Biochemist: Which surface of the target does this nanobody cover? The target is RelE, the toxin of an alphaproteobacterial toxin-antitoxin system.

Its sequence is: MEYTLCFSKTSLKNLVKIFANKRKVILEKLEQLRLDPYKTNNNIKKLIGYDAYRLRVGDYRVIYKINQGRLEILVINIDVRGEVYK

The starting nanobody is: EVQLVESGGGLVQPGGSLRLSCAASGFTFMDYFMSWVRQAPGKGLEWIGRIGALFTHHYNPSLKSLVTISRDNSKNTLYLQMNSLRAEDTATYYCARVSILNIWNPYGFDIWGQGTTVTVSS

Here is the predicted structure of the unmutated complex.
Amino acid sequence: MEYTLCFSKTSLKNLVKIFANKRKVILEKLEQLRLDPYKTNNNIKKLIGYDAYRLRVGDYRVIYKINQGRLEILVINIDVRGEVYK
Amino acid sequence: EVQLVESGGGLVQPGGSLRLSCAASGFTFMDYFMSWVRQAPGKGLEWIGRIGALFTHHYNPSLKSLVTISRDNSKNTLYLQMNSLRAEDTATYYCARVSILNIWNPYGFDIWGQGTTVTVSS
Repeated sequence: MEYTLCFSKTSLKNLVKIFANKRKVILEKLEQLRLDPYKTNNNIKKLIGYDAYRLRVGDYRVIYKINQGRLEILVINIDVRGEVYK
Repeated sequence: EVQLVESGGGLVQPGGSLRLSCAASGFTFMDYFMSWVRQAPGKGLEWIGRIGALFTHHYNPSLKSLVTISRDNSKNTLYLQMNSLRAEDTATYYCARVSILNIWNPYGFDIWGQGTTVTVSS
């Protein structure tokens, strides 16, 4: 009953460019999300008009979708605040 | 050069406990997820669990009650505490660094140790 974490090409490209000290925090939060994707979390917001969620990690925003039927979390994009929402 | 060196294996009686260590060098240990895996004689690899750079734990459900993974980032050392050991826990135990590019895969490792052997026998 575990979710699989998947990355789009865009999100993976952006992830590898992030400095290690910030990247490790993002990865840690994504692991916590994968282990319990519906736990109450003030840094998660459902995006109105999109079938997607935003996870805030410091100045970074992670946009993701949950496919409950396949137990998958697809990370669509990781970027600095403001640019992810455009 | 990047290295992982396991230690602490040996012979232990059923019901006993053992703590394994993994000394890391050549990379920034505190930035990586780390994992333990084992291989019993004549069998495939079995994932034991992993610990995140900031200490999020994830364990193989079948082993969760028997093992505890910890790390000391100041000493670049990963630990595996095993309790209530059984003959079926006889295996070579490996420390592994989780690949950033393959983090979704519980076997997605880019660096492995040479292993330390644990034998559980009367």

Structural biologist: Mainly a helical face, from RelE's Ala20 to Leu35, plus a nearby strand. All structures and binding effects here are computed, not measured.

Biochemist: What does the nanobody mutation Ala53His do?

Structural biologist: Ala53, in CDR2, rests against the target's Lys24, and its backbone hydrogen-bonds to Glu28. The predicted effect is strongly negative. No reliable pose emerges, perhaps because a ring cannot fit there. The starting design remains our reference, the best so far.

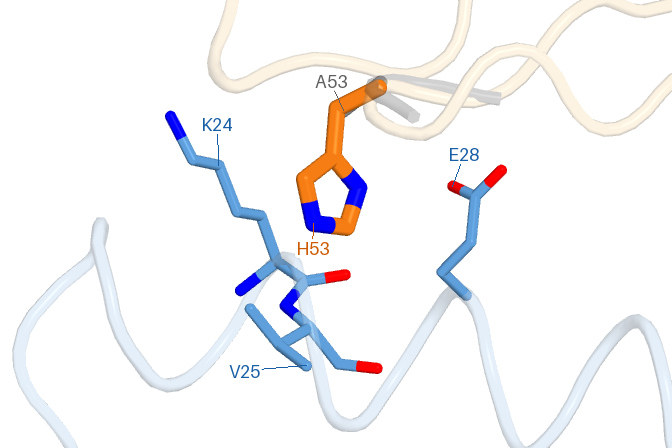
Ala53His overlaid on the reference pose, with the old side chain gray, the new one orange, and target Lys24, Val25 and Glu28 blue. In every panel, a dashed line is a polar contact in that particular model; a bond that most other predictions lack is treated as absent in the text.

Biochemist: And Asp31Phe with Leu54Tyr?

Structural biologist: Asp31, in CDR1, touches RelE's Ala20 and forms a salt bridge with Lys24; Leu54 contacts its Val25 and Glu28. This mutant is far inferior by the score. Its placement is uncertain, and either lost charge or added bulk could be responsible.

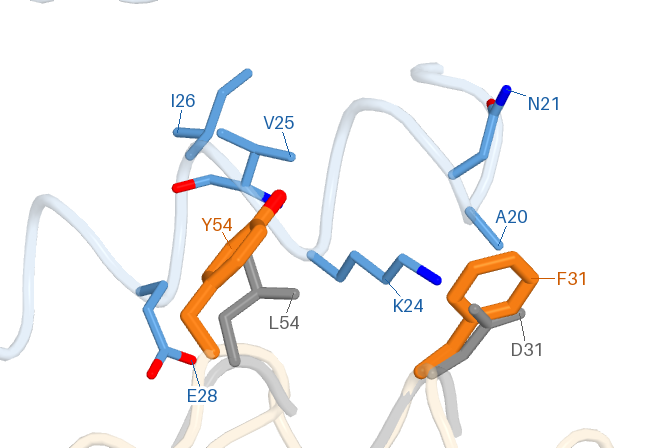
Asp31Phe and Leu54Tyr overlaid on the reference pose, near target Ala20, Lys24, Val25 and Glu28.

Biochemist: What about Ile100Tyr, in CDR3?

Structural biologist: Ile100 lies against target Arg23 and Leu27. The mutation is predicted to be helpful and enters the reference. Tyrosine keeps Arg23 and trades Leu27 for Leu15 and Val16, so its longer reach probably covers another hydrophobic patch.

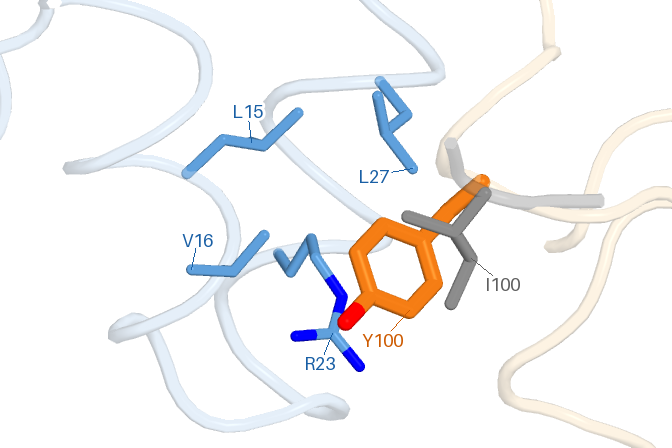
Ile100Tyr beside target Leu15, Val16, Arg23 and Leu27.

Biochemist: How do Phe55Gly, His58Asn and Tyr100Leu fare together?

Structural biologist: Phe55 bonds through its backbone to target Glu28, His58 hydrogen-bonds to Glu2 and Arg34 and touches Leu35, and Tyr100 covers that patch. The predicted effect is strongly negative. Gly55 keeps the backbone bond, but Asn58 only grazes RelE, Leu100 retains just Arg23, and CDR1 loses some packing. Any of these losses could contribute.

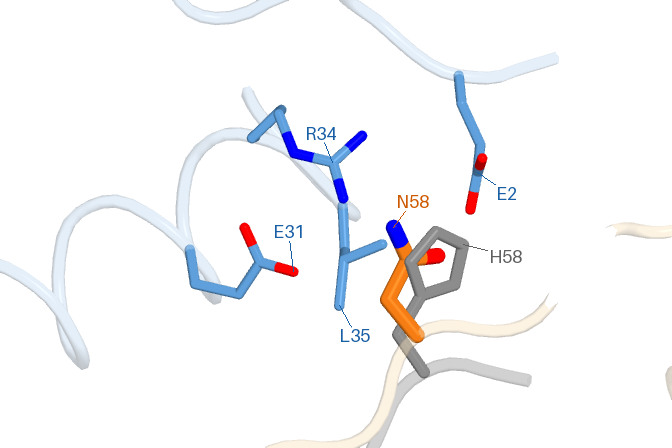
His58Asn beside target Glu2, Glu31, Arg34 and Leu35.

Biochemist: And Tyr100Val alone?

Structural biologist: Giving up tyrosine, with its contacts to target Leu15, Val16 and Arg23, is predicted to be harmful. Valine meets Arg23 and Leu27, as isoleucine does, and seems too short to reach the patch.

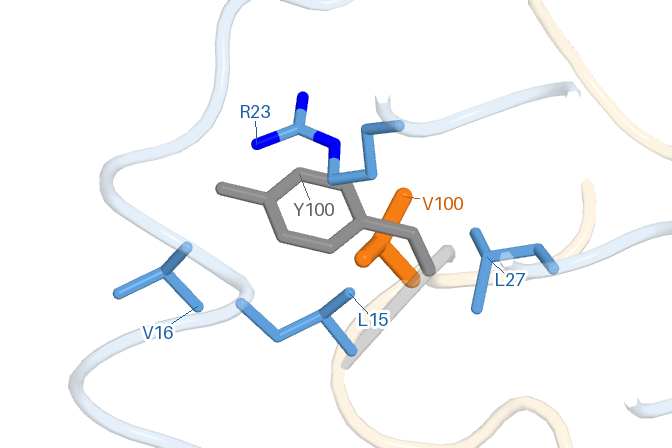
Tyr100Val beside target Leu15, Val16, Arg23 and Leu27.

Biochemist: What about Tyr100Leu alone?

Structural biologist: The same tyrosine contacts are at stake, and the mutant is far inferior by the score. Leucine merely brushes target Arg23 and Leu27, while the nanobody's Asp31 loses target Ala20 and its Ile103 loses target Phe7. Leucine's shape may unsettle the loops more than valine's does.

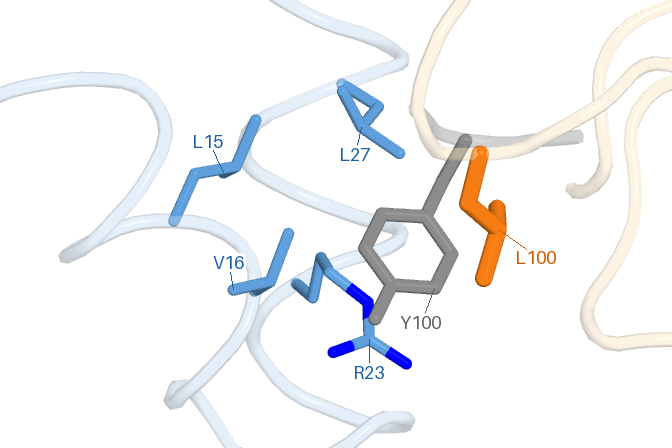
Tyr100Leu beside target Leu15, Val16, Arg23 and Leu27.

Biochemist: Suppose Tyr100Val comes with Trp104Ser?

Structural biologist: That replaces both the ring on the patch and a CDR3 tryptophan lying on RelE's strand at Leu5 and Phe7. The pair is predicted to be very harmful. With no dependable pose, serine's share is unclear, though losing both aromatics may leave CDR3 too little grip.

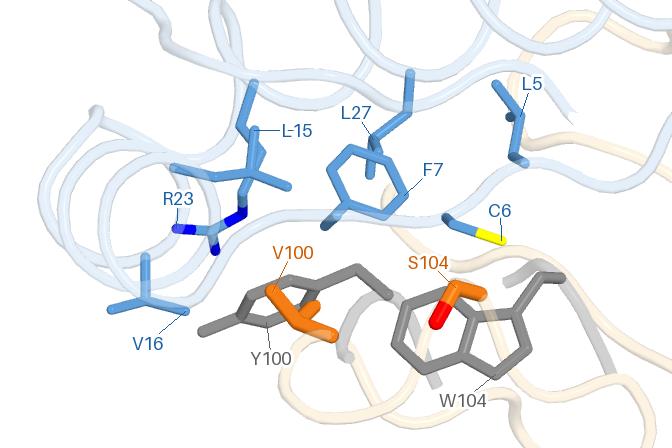
Tyr100Val and Trp104Ser near target Leu5, Phe7, Leu15, Val16 and Arg23.

Biochemist: And Met30Ser, Phe55Gly and Trp104Ser?

Structural biologist: Met30 skims target Lys24, Phe55 makes its backbone bond to Glu28, and Trp104 covers the strand. This mutant is superior by the score and becomes the reference. Ser30 and Gly55 preserve their predecessors' contacts, while Ser104 hydrogen-bonds to the backbone of target Leu5. That bond may compensate for the lost packing, but no single mutation can take the credit.

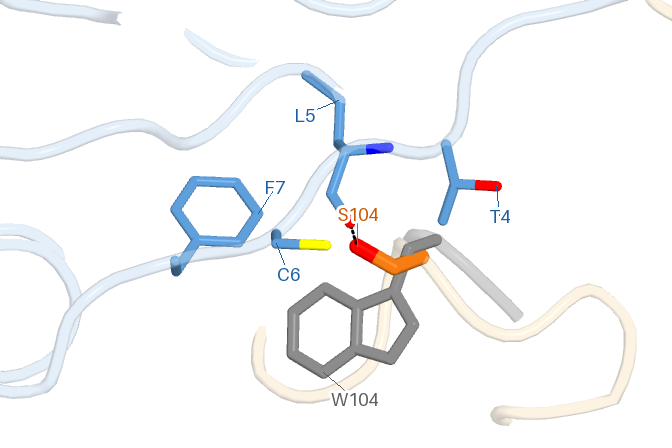
Trp104Ser beside target Thr4, Leu5, Cys6 and Phe7.

Biochemist: What does Ser104Thr do?

Structural biologist: Ser104 supplies that bond to target Leu5, and the predicted effect of replacing it is negative. Threonine touches Leu5 without the bond, and the nanobody's Thr56 loses contact with target Glu31. The extra methyl may turn the hydroxyl away.

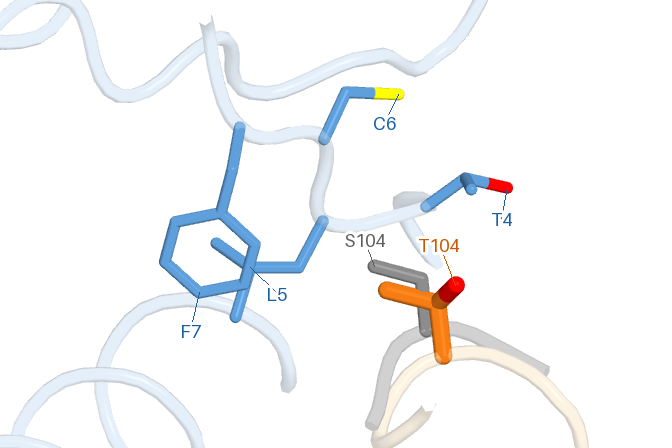
Ser104Thr beside target Thr4, Leu5, Cys6 and Phe7.

Biochemist: How about Ala53Leu, Leu54Gln and His58Ala?

Structural biologist: The first two residues sit against RelE's Lys24, Val25 and Glu28, and His58 against its Glu2, Arg34 and Leu35. The combination is predicted to be very harmful. It has no convincing pose; crowding at position 53 is plausible, as with histidine, but is not isolated here.

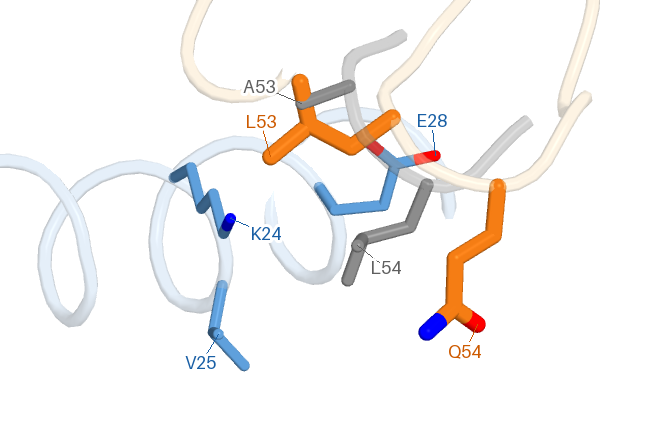
Ala53Leu and Leu54Gln overlaid on the reference pose, near target Lys24, Val25 and Glu28.

Biochemist: And Asp31Glu, Thr56Asn and Ile103Met?

Structural biologist: Asp31 pairs with target Lys24, Thr56 hydrogen-bonds to Glu28 and Gln32, and Ile103 touches Phe7 and Leu27. By the score, the mutant is far inferior. It cannot be placed reliably, which suggests that shape matters even when charge and polarity are broadly preserved.

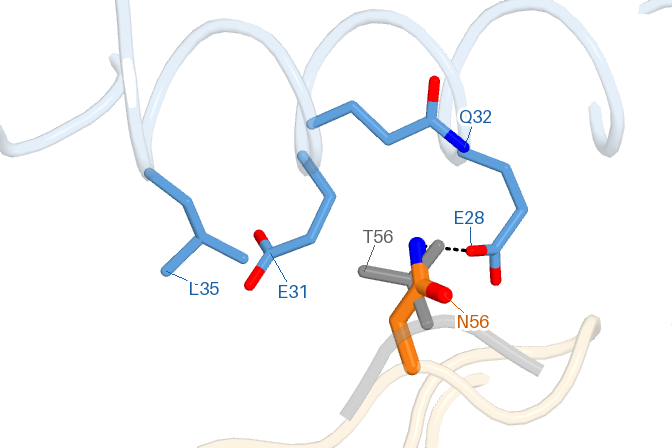
Thr56Asn beside target Glu28, Glu31, Gln32 and Leu35.

Biochemist: What of Gly52Arg with His57Thr?

Structural biologist: Gly52 only grazes target Glu28, as His57 does Leu35. The predicted effect is strongly negative. There is no trustworthy pose to explain it, though arginine might crowd CDR2 where glycine takes almost no room.

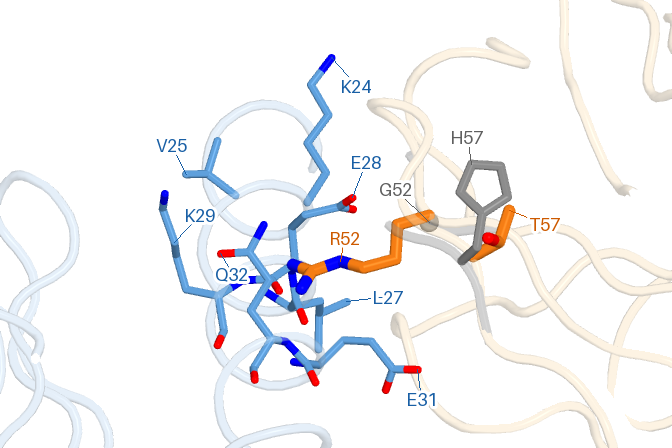
Gly52Arg and His57Thr overlaid on the reference pose, near target Lys24, Glu28, Glu31 and Gln32.

Biochemist: And Phe33Tyr with Thr56Asn?

Structural biologist: Phe33, in CDR1, lies across RelE's Leu27, Glu28 and Glu31, while Thr56 bonds to its Glu28 and Gln32. This pair is predicted to be very harmful, and the pose is unresolved. Recurrence makes Thr56Asn a suspect, but tyrosine's added hydroxyl could also interfere.

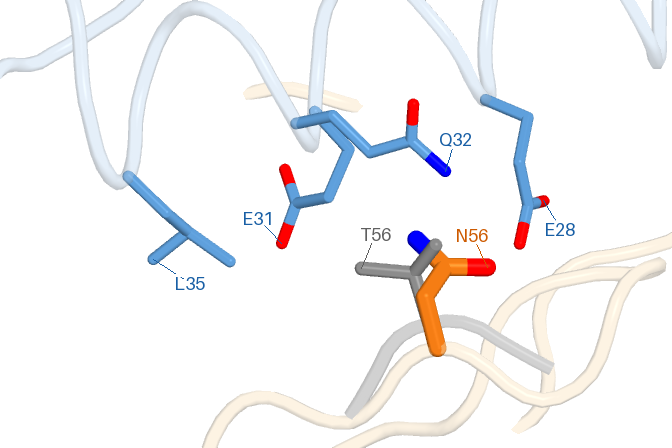
Thr56Asn overlaid on the reference pose, near target Glu28, Glu31, Gln32 and Leu35.

Biochemist: How do Thr56Ile and His58Ile fare?

Structural biologist: Both original side chains make hydrogen bonds, Thr56 to target Glu28 and Gln32, His58 to Glu2 and Arg34. The mutant is far inferior by the score. Both isoleucines touch target Glu31 and Leu35, and the backbone bond to Glu28 survives, but the side-chain bonds vanish. Nonpolar bulk apparently does not compensate.

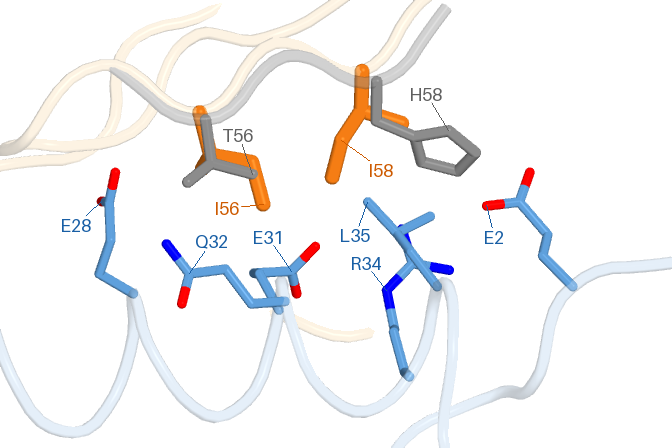
Thr56Ile and His58Ile near target Glu2, Glu28, Gln32, Arg34 and Leu35.

Biochemist: What about His57Glu with His58Ala?

Structural biologist: His57 brushes target Leu35, while His58 leans on it and bonds to Glu2 and Arg34. The predicted effect is positive, and both mutations join the reference. Glu57 still barely reaches Leu35; Ala58 rests against it without histidine's bonds. These contacts don't explain the gain, but they suggest that the isoleucine pair suffers from the change at 56 or from branching at 58.

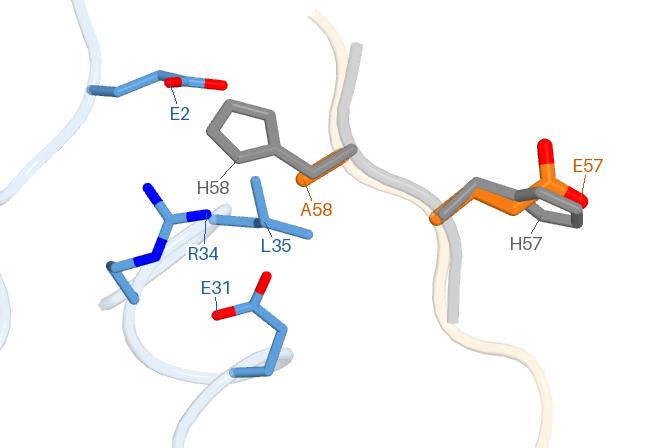
His57Glu and His58Ala near target Glu2, Glu31, Arg34 and Leu35.

Biochemist: And Ala53Lys with Tyr100Trp?

Structural biologist: Ala53 adjoins target Lys24 and Glu28, and Tyr100 covers Leu15, Val16 and Arg23. The pair is predicted to be very harmful. No credible pose results. Lysine may crowd or repel Lys24, and tryptophan's own effect is unknown.

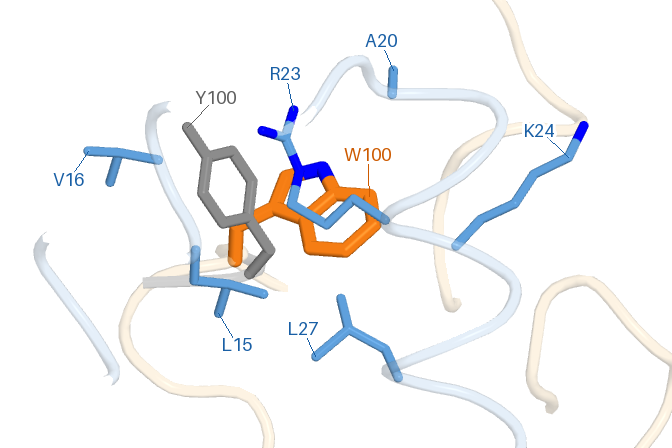
Tyr100Trp overlaid on the reference pose, near target Leu15, Val16, Arg23 and Leu27.

Biochemist: Which design ranks highest overall?

Structural biologist: The one carrying Met30Ser, Phe55Gly, His57Glu, His58Ala, Ile100Tyr and Trp104Ser. It is far superior to the start by the score, with a confidently predicted interface.

Its sequence is: EVQLVESGGGLVQPGGSLRLSCAASGFTFSDYFMSWVRQAPGKGLEWIGRIGALGTEAYNPSLKSLVTISRDNSKNTLYLQMNSLRAEDTATYYCARVSYLNISNPYGFDIWGQGTTVTVSS

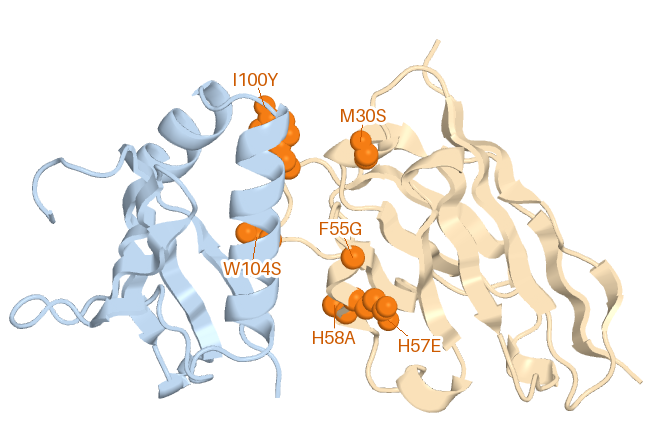
The whole final complex, with RelE pale blue, the nanobody pale orange, and side chains that differ from the start as orange spheres.

Biochemist: So what does this target want from a binder?

Structural biologist: The predictions favor a CDR2 fitted closely around target Glu28, bonding through the backbone of positions 53 to 56, with a small alanine at 53 and a threonine at 56 that also bonds to target Gln32. In CDR3, they favor tyrosine at 100, reaching RelE's Leu15 and Val16, and serine over threonine at 104, bonding to its strand.

The best design also keeps an acidic Asp31 opposite target Lys24, Arg50 paired with target Glu31, and hydrophobic packing from its own Phe33, Leu54, Ala58 and Ile103, though none of these is varied alone. The predictions argue against bulk at 53 and aliphatic residues at 100. More tentatively, since those mutations come only in combinations, they discourage enlarging Gly52 or replacing Thr56.